Engineer: The target is large ribosomal subunit protein uL6 from Nitrosococcus oceani. The site is a mostly helical surface bordered by strands and loops, and the binder is a 72-residue minibinder.

Target sequence: MSRIADNPVSIPKGVEVTLSGDNDIKVKGAKGSLAFAIHPLIQVVQDGETLRFSAKSTDKRVNALRGTTRALINNMVQGVSQGFERRLQLVGVGYRAQLQGRKLVLSLGYSHPVEFTAPEGLTIEVPSPTEIIVKGYDKQQVGQAAANIRRFRPPEPYKGKGVRYADEVVVRKEAKKK

Starting binder: SKYDLKEYLYEIAQHVLIYLEELDFEIENEEDLQKFKEELEKIISEFEKGENEYGLNEDEVDAIKDVVEAIN

The two are predicted to dock like this:
Amino acid sequence: MSRIADNPVSIPKGVEVTLSGDNDIKVKGAKGSLAFAIHPLIQVVQDGETLRFSAKSTDKRVNALRGTTRALINNMVQGVSQGFERRLQLVGVGYRAQLQGRKLVLSLGYSHPVEFTAPEGLTIEVPSPTEIIVKGYDKQQVGQAAANIRRFRPPEPYKGKGVRYADEVVVRKEAKKK
Amino acid sequence: SKYDLKEYLYEIAQHVLIYLEELDFEIENEEDLQKFKEELEKIISEFEKGENEYGLNEDEVDAIKDVVEAIN
């Protein structure tokens, strides 16, 4: 079985990695910096411009932790260098997004508008009244914000009305003839 | 006990997947753990079909596969 966790993480130019103490990593790049406390059973070693990940035990649970640790640190490296974004679309007649400073205001067919204020480290863009882009250097923060915005009105199964991820496949039910 | 499986697996998932927080799972027994495993298997299957609702990358999906294996 091929396992991505055996592959080193590449450190691109302009990204600085600092491994300090037993289990602390800092990753700094053009878009920001992130830190992570590595679990004591996982060892991270910098070899030139790469990071390698090993488990201190043969336990399957520690191996799973090695894989998740690599994925998170790889995301940190990408986030501080290239950044992350998540795109949302509003589907439905009269559904609109508007940006008022750092506050995203959505008209989603409720009796009142709903609002989302971007925390520090996030940028929200509204390129059109039906499109929202969430950007940041912390993938978890970007993903969580996008999920919270979608949660205001997730896509319904008949016409797909709601807030959806741009790359989401919405399974629709056909309305029965009545 | 030094084997708090619920906290260990939940911590792993939270470090990789924001989607799992939306599942609102509380893992208190073996039945809950098997339901959690089934949700992870669904996520893997959807990704392999080209459905990526929550923006997972290949590294994250590979890590989820290891979590599923560790539950077995």

Analyst: All structures and binding outcomes here are computed, and none is backed by experiment. Initially, binder helix 1 lies along target R61, L65, T68 and L72, while helix 3 makes polar contacts with target R70, N74, N75 and K139.

Engineer: What does E53W do, in a binder loop?

Analyst: It is predicted to weaken binding. The glutamate rests against target Y165 and forms a backbone hydrogen bond to target R86. Tryptophan removes a like charge near target E168, but holds no steady contact, and the pose shifts.

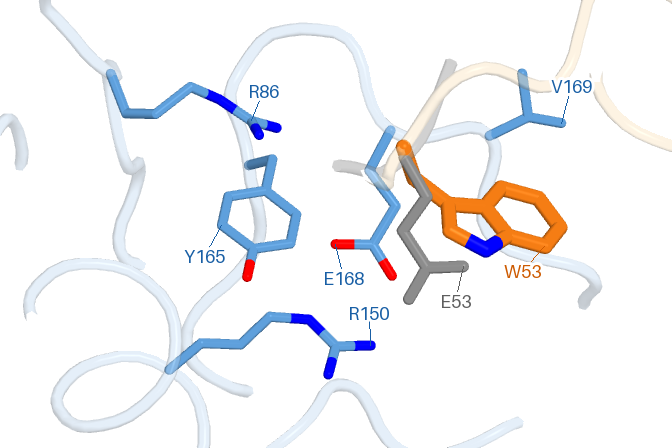
E53W near target R86, Y165 and E168, with the old side chain gray, the new one orange and target residues blue. Each close-up shows one of several predicted models, with close polar atoms joined by dashes; some don't hold up in repeat predictions, and the text doesn't count them.

Engineer: And Y54V, next door?

Analyst: Predicted binding is reduced. Tyrosine and valine both only graze target R86, so the contacts don't explain the loss.

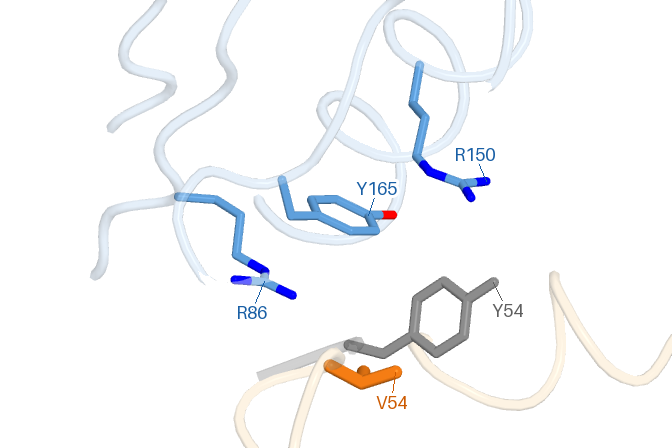
Y54V beside target R86, R150 and Y165.

Engineer: What about E53D together with D62R in helix 3?

Analyst: The predicted effect is strongly negative. Binder E53 normally meets target R86 and Y165, and binder D62 meets target I4, but this variant cannot be placed reliably on the target. The pair alone doesn't show which mutation is responsible.

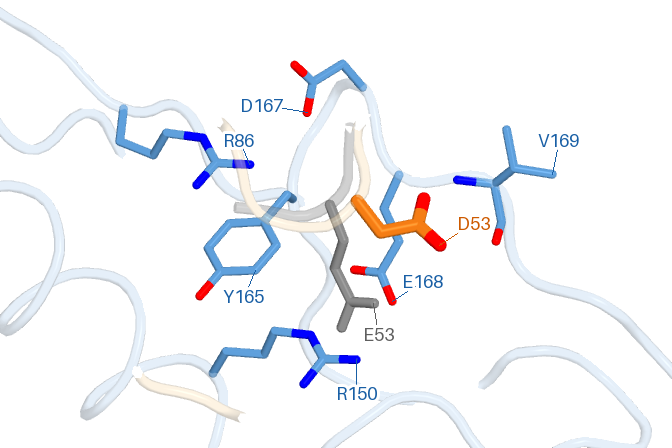
E53D near target R86, Y165 and E168, with the variant laid onto the earlier design's pose.

Engineer: How does I12M in helix 1 fare with N72W at the binder's end?

Analyst: They are expected to hurt. Methionine keeps isoleucine's contacts with target L65 and T68 and also reaches F36, T69 and L72. Tryptophan loses asparagine's faint touch on target K60. More contact need not mean a better fit, though either mutation could be at fault.

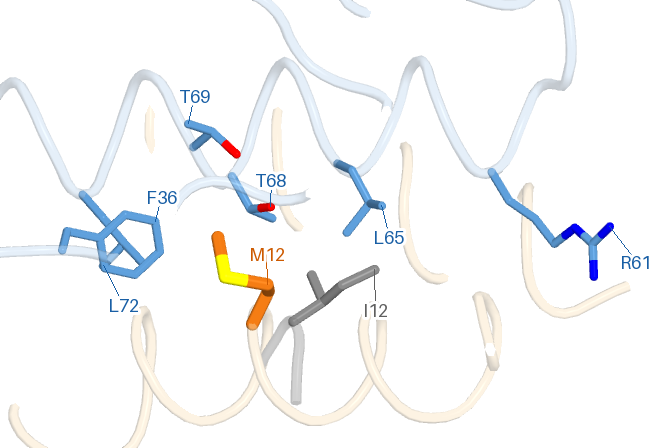
I12M among target F36, L65, T68, T69 and L72.

Engineer: What happens with D59W in helix 3?

Analyst: Predicted binding is sharply reduced. The aspartate forms a salt bridge with target R70, hydrogen-bonds to target N74 and touches target I4. With tryptophan, the binder's placement becomes uncertain. A bulky neutral ring probably cannot replace a small carboxylate in this polar spot.

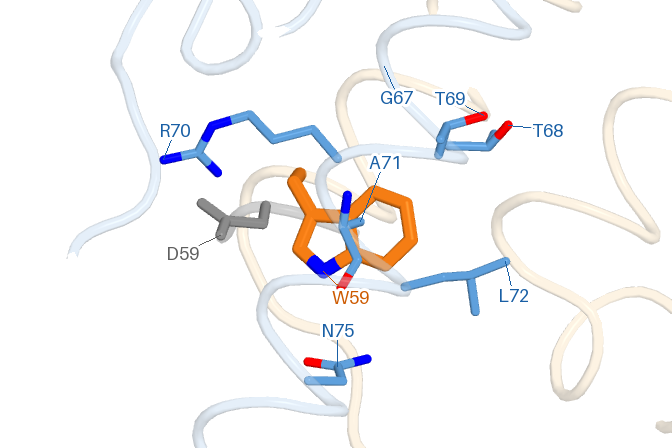
D59W near target R70, A71 and N75, with the variant laid onto the earlier design's pose.

Engineer: And the loop mutations E21M and G55P?

Analyst: Predicted binding is essentially unchanged, so neither is kept. Methionine, like glutamate, only brushes target Q144. Proline, which has no backbone NH, exchanges glycine's hydrogen bond to target K139 for contact with target R86.

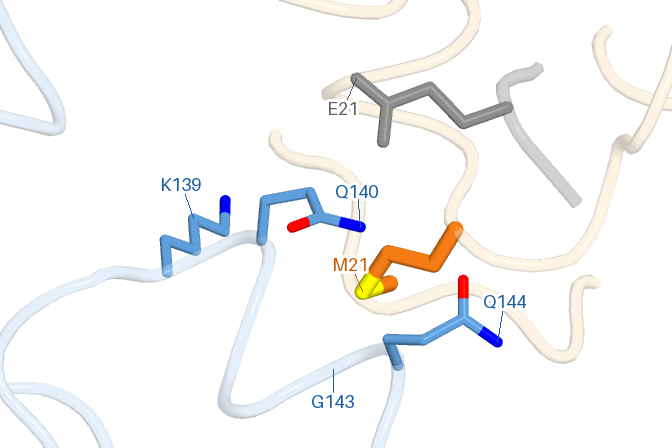
E21M near target Q140, G143 and Q144, with the old binder laid onto the new pose.

Engineer: What does D62R do alone?

Analyst: It is predicted to weaken binding greatly. Where aspartate sits against target I4, arginine leaves no dependable pose, perhaps because a long, positive side chain suits this spot poorly. That is enough to account for the earlier pair's result, leaving the effect of E53D unknown.

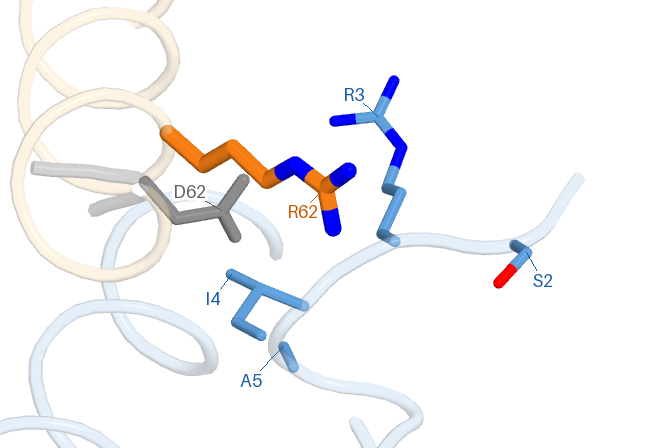
D62R beside target S2, R3, I4 and A5.

Engineer: How about I12A in helix 1?

Analyst: Predicted binding is greatly improved, making this the best design so far and the base for further variants. Isoleucine touches target L65 and T68, whereas alanine sits against A64 and L65. Binder Y8 gains contact with target V62, and binder E11 with target H39 and L65. The small side chain plausibly lets the helix settle closer.

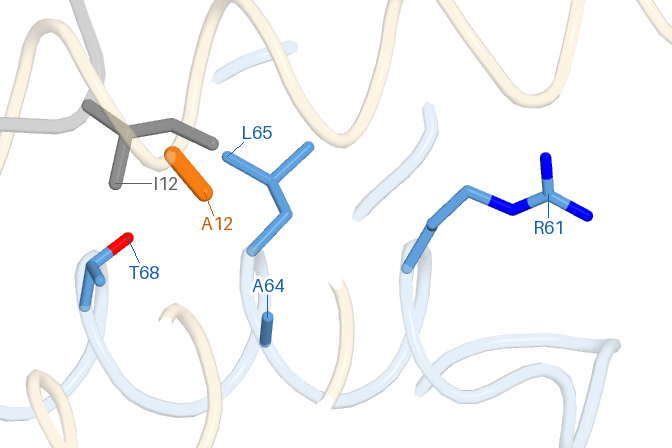
I12A facing target R61, A64, L65 and T68.

Engineer: What about L5V and E11R on that helix?

Analyst: Together they are expected to hurt badly. Valine loses leucine's contacts with target D59 and R61. Arginine keeps target H39 and hydrogen-bonds to the backbone of target A37, but gives up target L65. Binder Y19 also loses its hydrogen bond to target T68, suggesting that the helix sits differently.

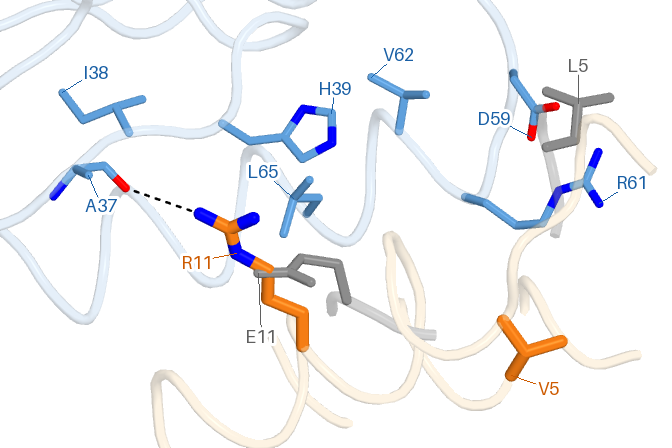
E11R and L5V with target A37, H39, D59, R61 and L65.

Engineer: And Y19I in helix 1, with N52Y in a loop?

Analyst: The predicted effect is about neutral, and neither is carried forward. Isoleucine retains target L72 but loses tyrosine's packing and hydrogen bond with target T68. Binder residue 52, previously hardly engaged, now hydrogen-bonds to target R86 and touches D167 and E168. Gains and losses may cancel.

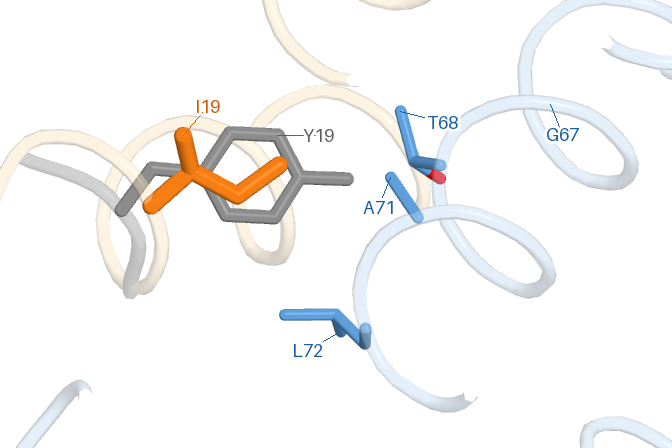
Y19I beside target T68, A71 and L72.

Engineer: What do E21P and E22G do, in the loop after helix 1?

Analyst: They are predicted to strengthen binding, and both join I12A in the best design so far. Proline keeps the contacts with target G143 and Q144. Glycine gives up glutamate's salt bridge to target R150 and contacts with A147 and Y165, but its backbone hydrogen-bonds to target Q144 and R151. A rigid proline beside a flexible glycine may favor a better-fitting turn, though neither can be credited alone.

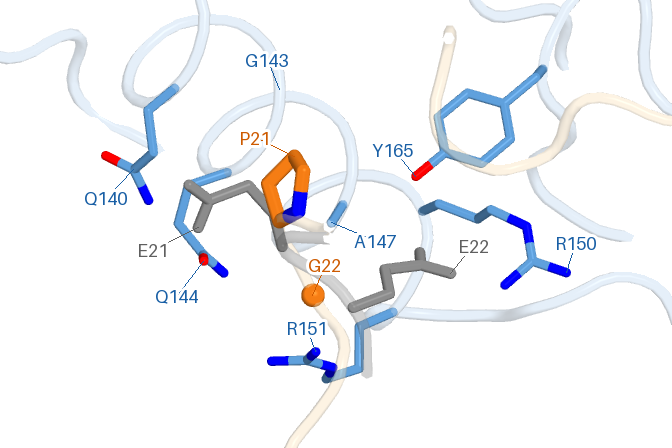
E21P and E22G with target G143, Q144, R150, R151 and Y165.

Engineer: From there, how does Y19L compare?

Analyst: It leaves predicted binding about the same, so tyrosine stays. Leucine still touches target A71 and L72 but loses T68, including the hydrogen bond to its backbone. As with isoleucine, nonpolar contact here seems to matter more than the hydroxyl.

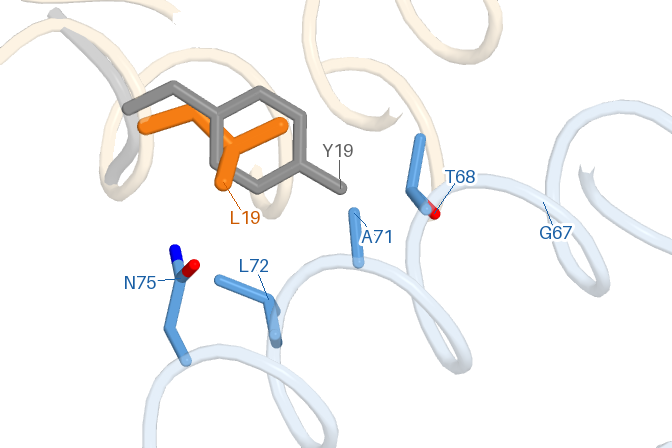
Y19L beside target T68, A71 and L72.

Engineer: What about E7H with A12L, both in helix 1?

Analyst: The predicted effect is negative. Binder residue 7 has no stable target contact either way. Leucine keeps alanine's contacts with target A64 and L65 and adds R61, but binder L5 loses target D59 and binder Y8 loses target L65. This fits a preference for a small residue at binder position 12, although E7H may contribute.

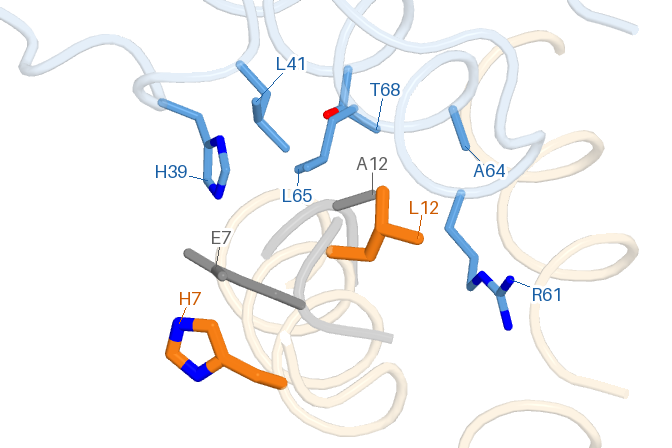
A12L and E7H with target H39, R61, A64 and L65.

Engineer: And L5Y with L9W, early in that helix?

Analyst: Predicted binding is reduced. Tyrosine loses leucine's hold on target D59 and R61, while tryptophan touches target R61 just as its predecessor does. Binder Y8 and A12 also lose some packing, so the larger rings may disturb how the helix lies.

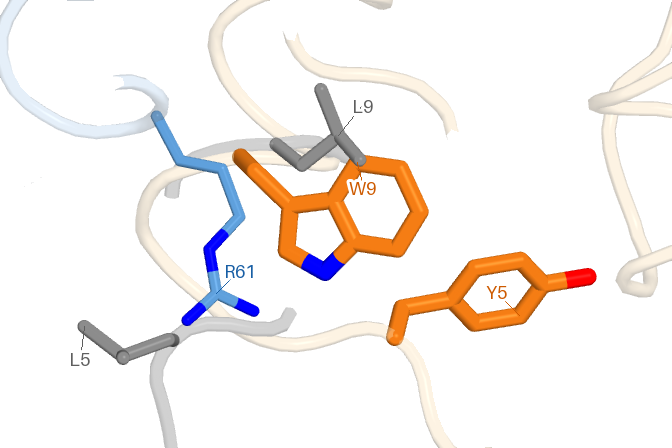
L5Y and L9W near target R61, with the old binder laid onto the new pose.

Engineer: How do H15R in helix 1 and D24A in the following loop fare?

Analyst: This pair is expected to hurt. Histidine nestles among target F36, T68, T69 and L72, hydrogen-bonding to T68. Arginine adds hydrogen bonds to target L65 and T69 but loses F36. Alanine drops a marginal contact with target R151, and binder G22 loses its hydrogen bond to that residue. The cost could arise at either site.

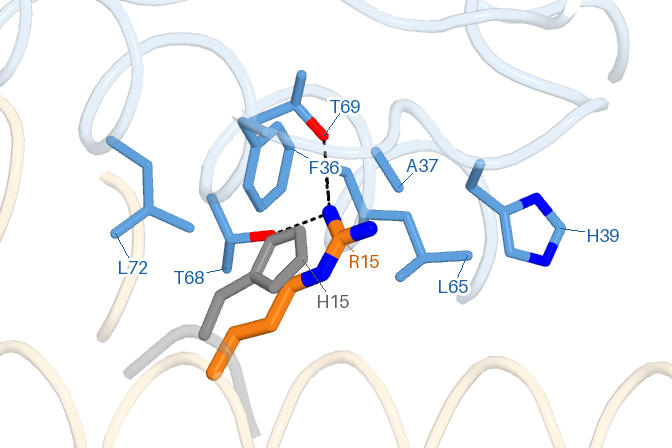
H15R among target F36, L65, T68, T69 and L72.

Engineer: What does E60I do in helix 3?

Analyst: It is predicted to weaken binding severely. Glutamate forms a salt bridge with target K139 and a hydrogen bond to target N75, and isoleucine scarcely reaches either. Binder N57 also loses its hydrogen bond to target N75. The carboxylate appears to support a polar network that a hydrocarbon cannot.

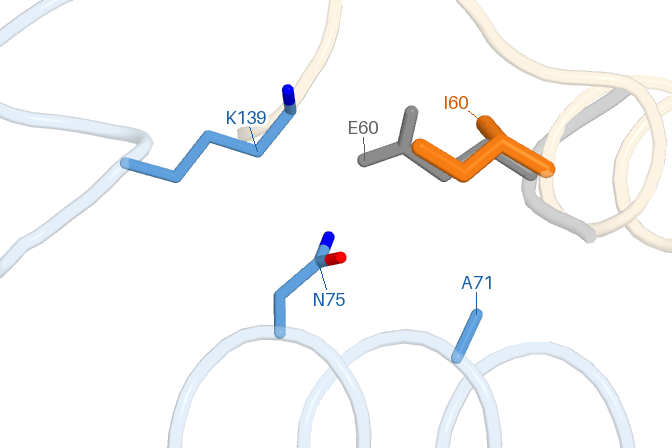
E60I beside target A71, N75 and K139.

Engineer: Which design is best overall?

Analyst: The one carrying I12A, E21P and E22G. Its predicted binding is much improved over the start, and its interface is modelled with confidence.

Final binder: SKYDLKEYLYEAAQHVLIYLPGLDFEIENEEDLQKFKEELEKIISEFEKGENEYGLNEDEVDAIKDVVEAIN

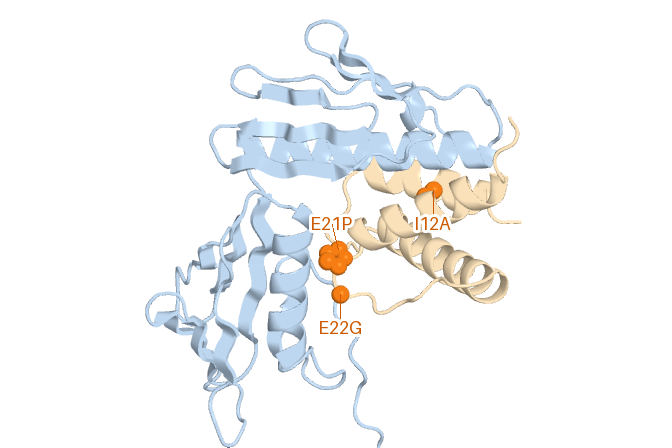
The whole final complex, with the target pale blue, the binder pale orange and the side chains that differ from the start as orange spheres.

Engineer: So what does this target want from a binder?

Analyst: The predictions favor a close-fitting helix 1, with a small alanine at binder position 12 against target A64 and L65. They also favor keeping binder L5, E11 and H15, though that evidence comes from paired mutations. Binder position 19 accepts tyrosine or an aliphatic side chain against target L72, and proline followed by glycine at 21 and 22 suits the surface around target Q144 and R151.

Elsewhere they favor acidic binder residues: D59 facing target R70 and N74, E60 facing target N75 and K139, D62 beside the target's N-terminus, and E53 against target Y165. They argue against bulk at binder position 12, tryptophan at 53 or 59, valine at 54, a nonpolar residue at 60 and arginine at 62.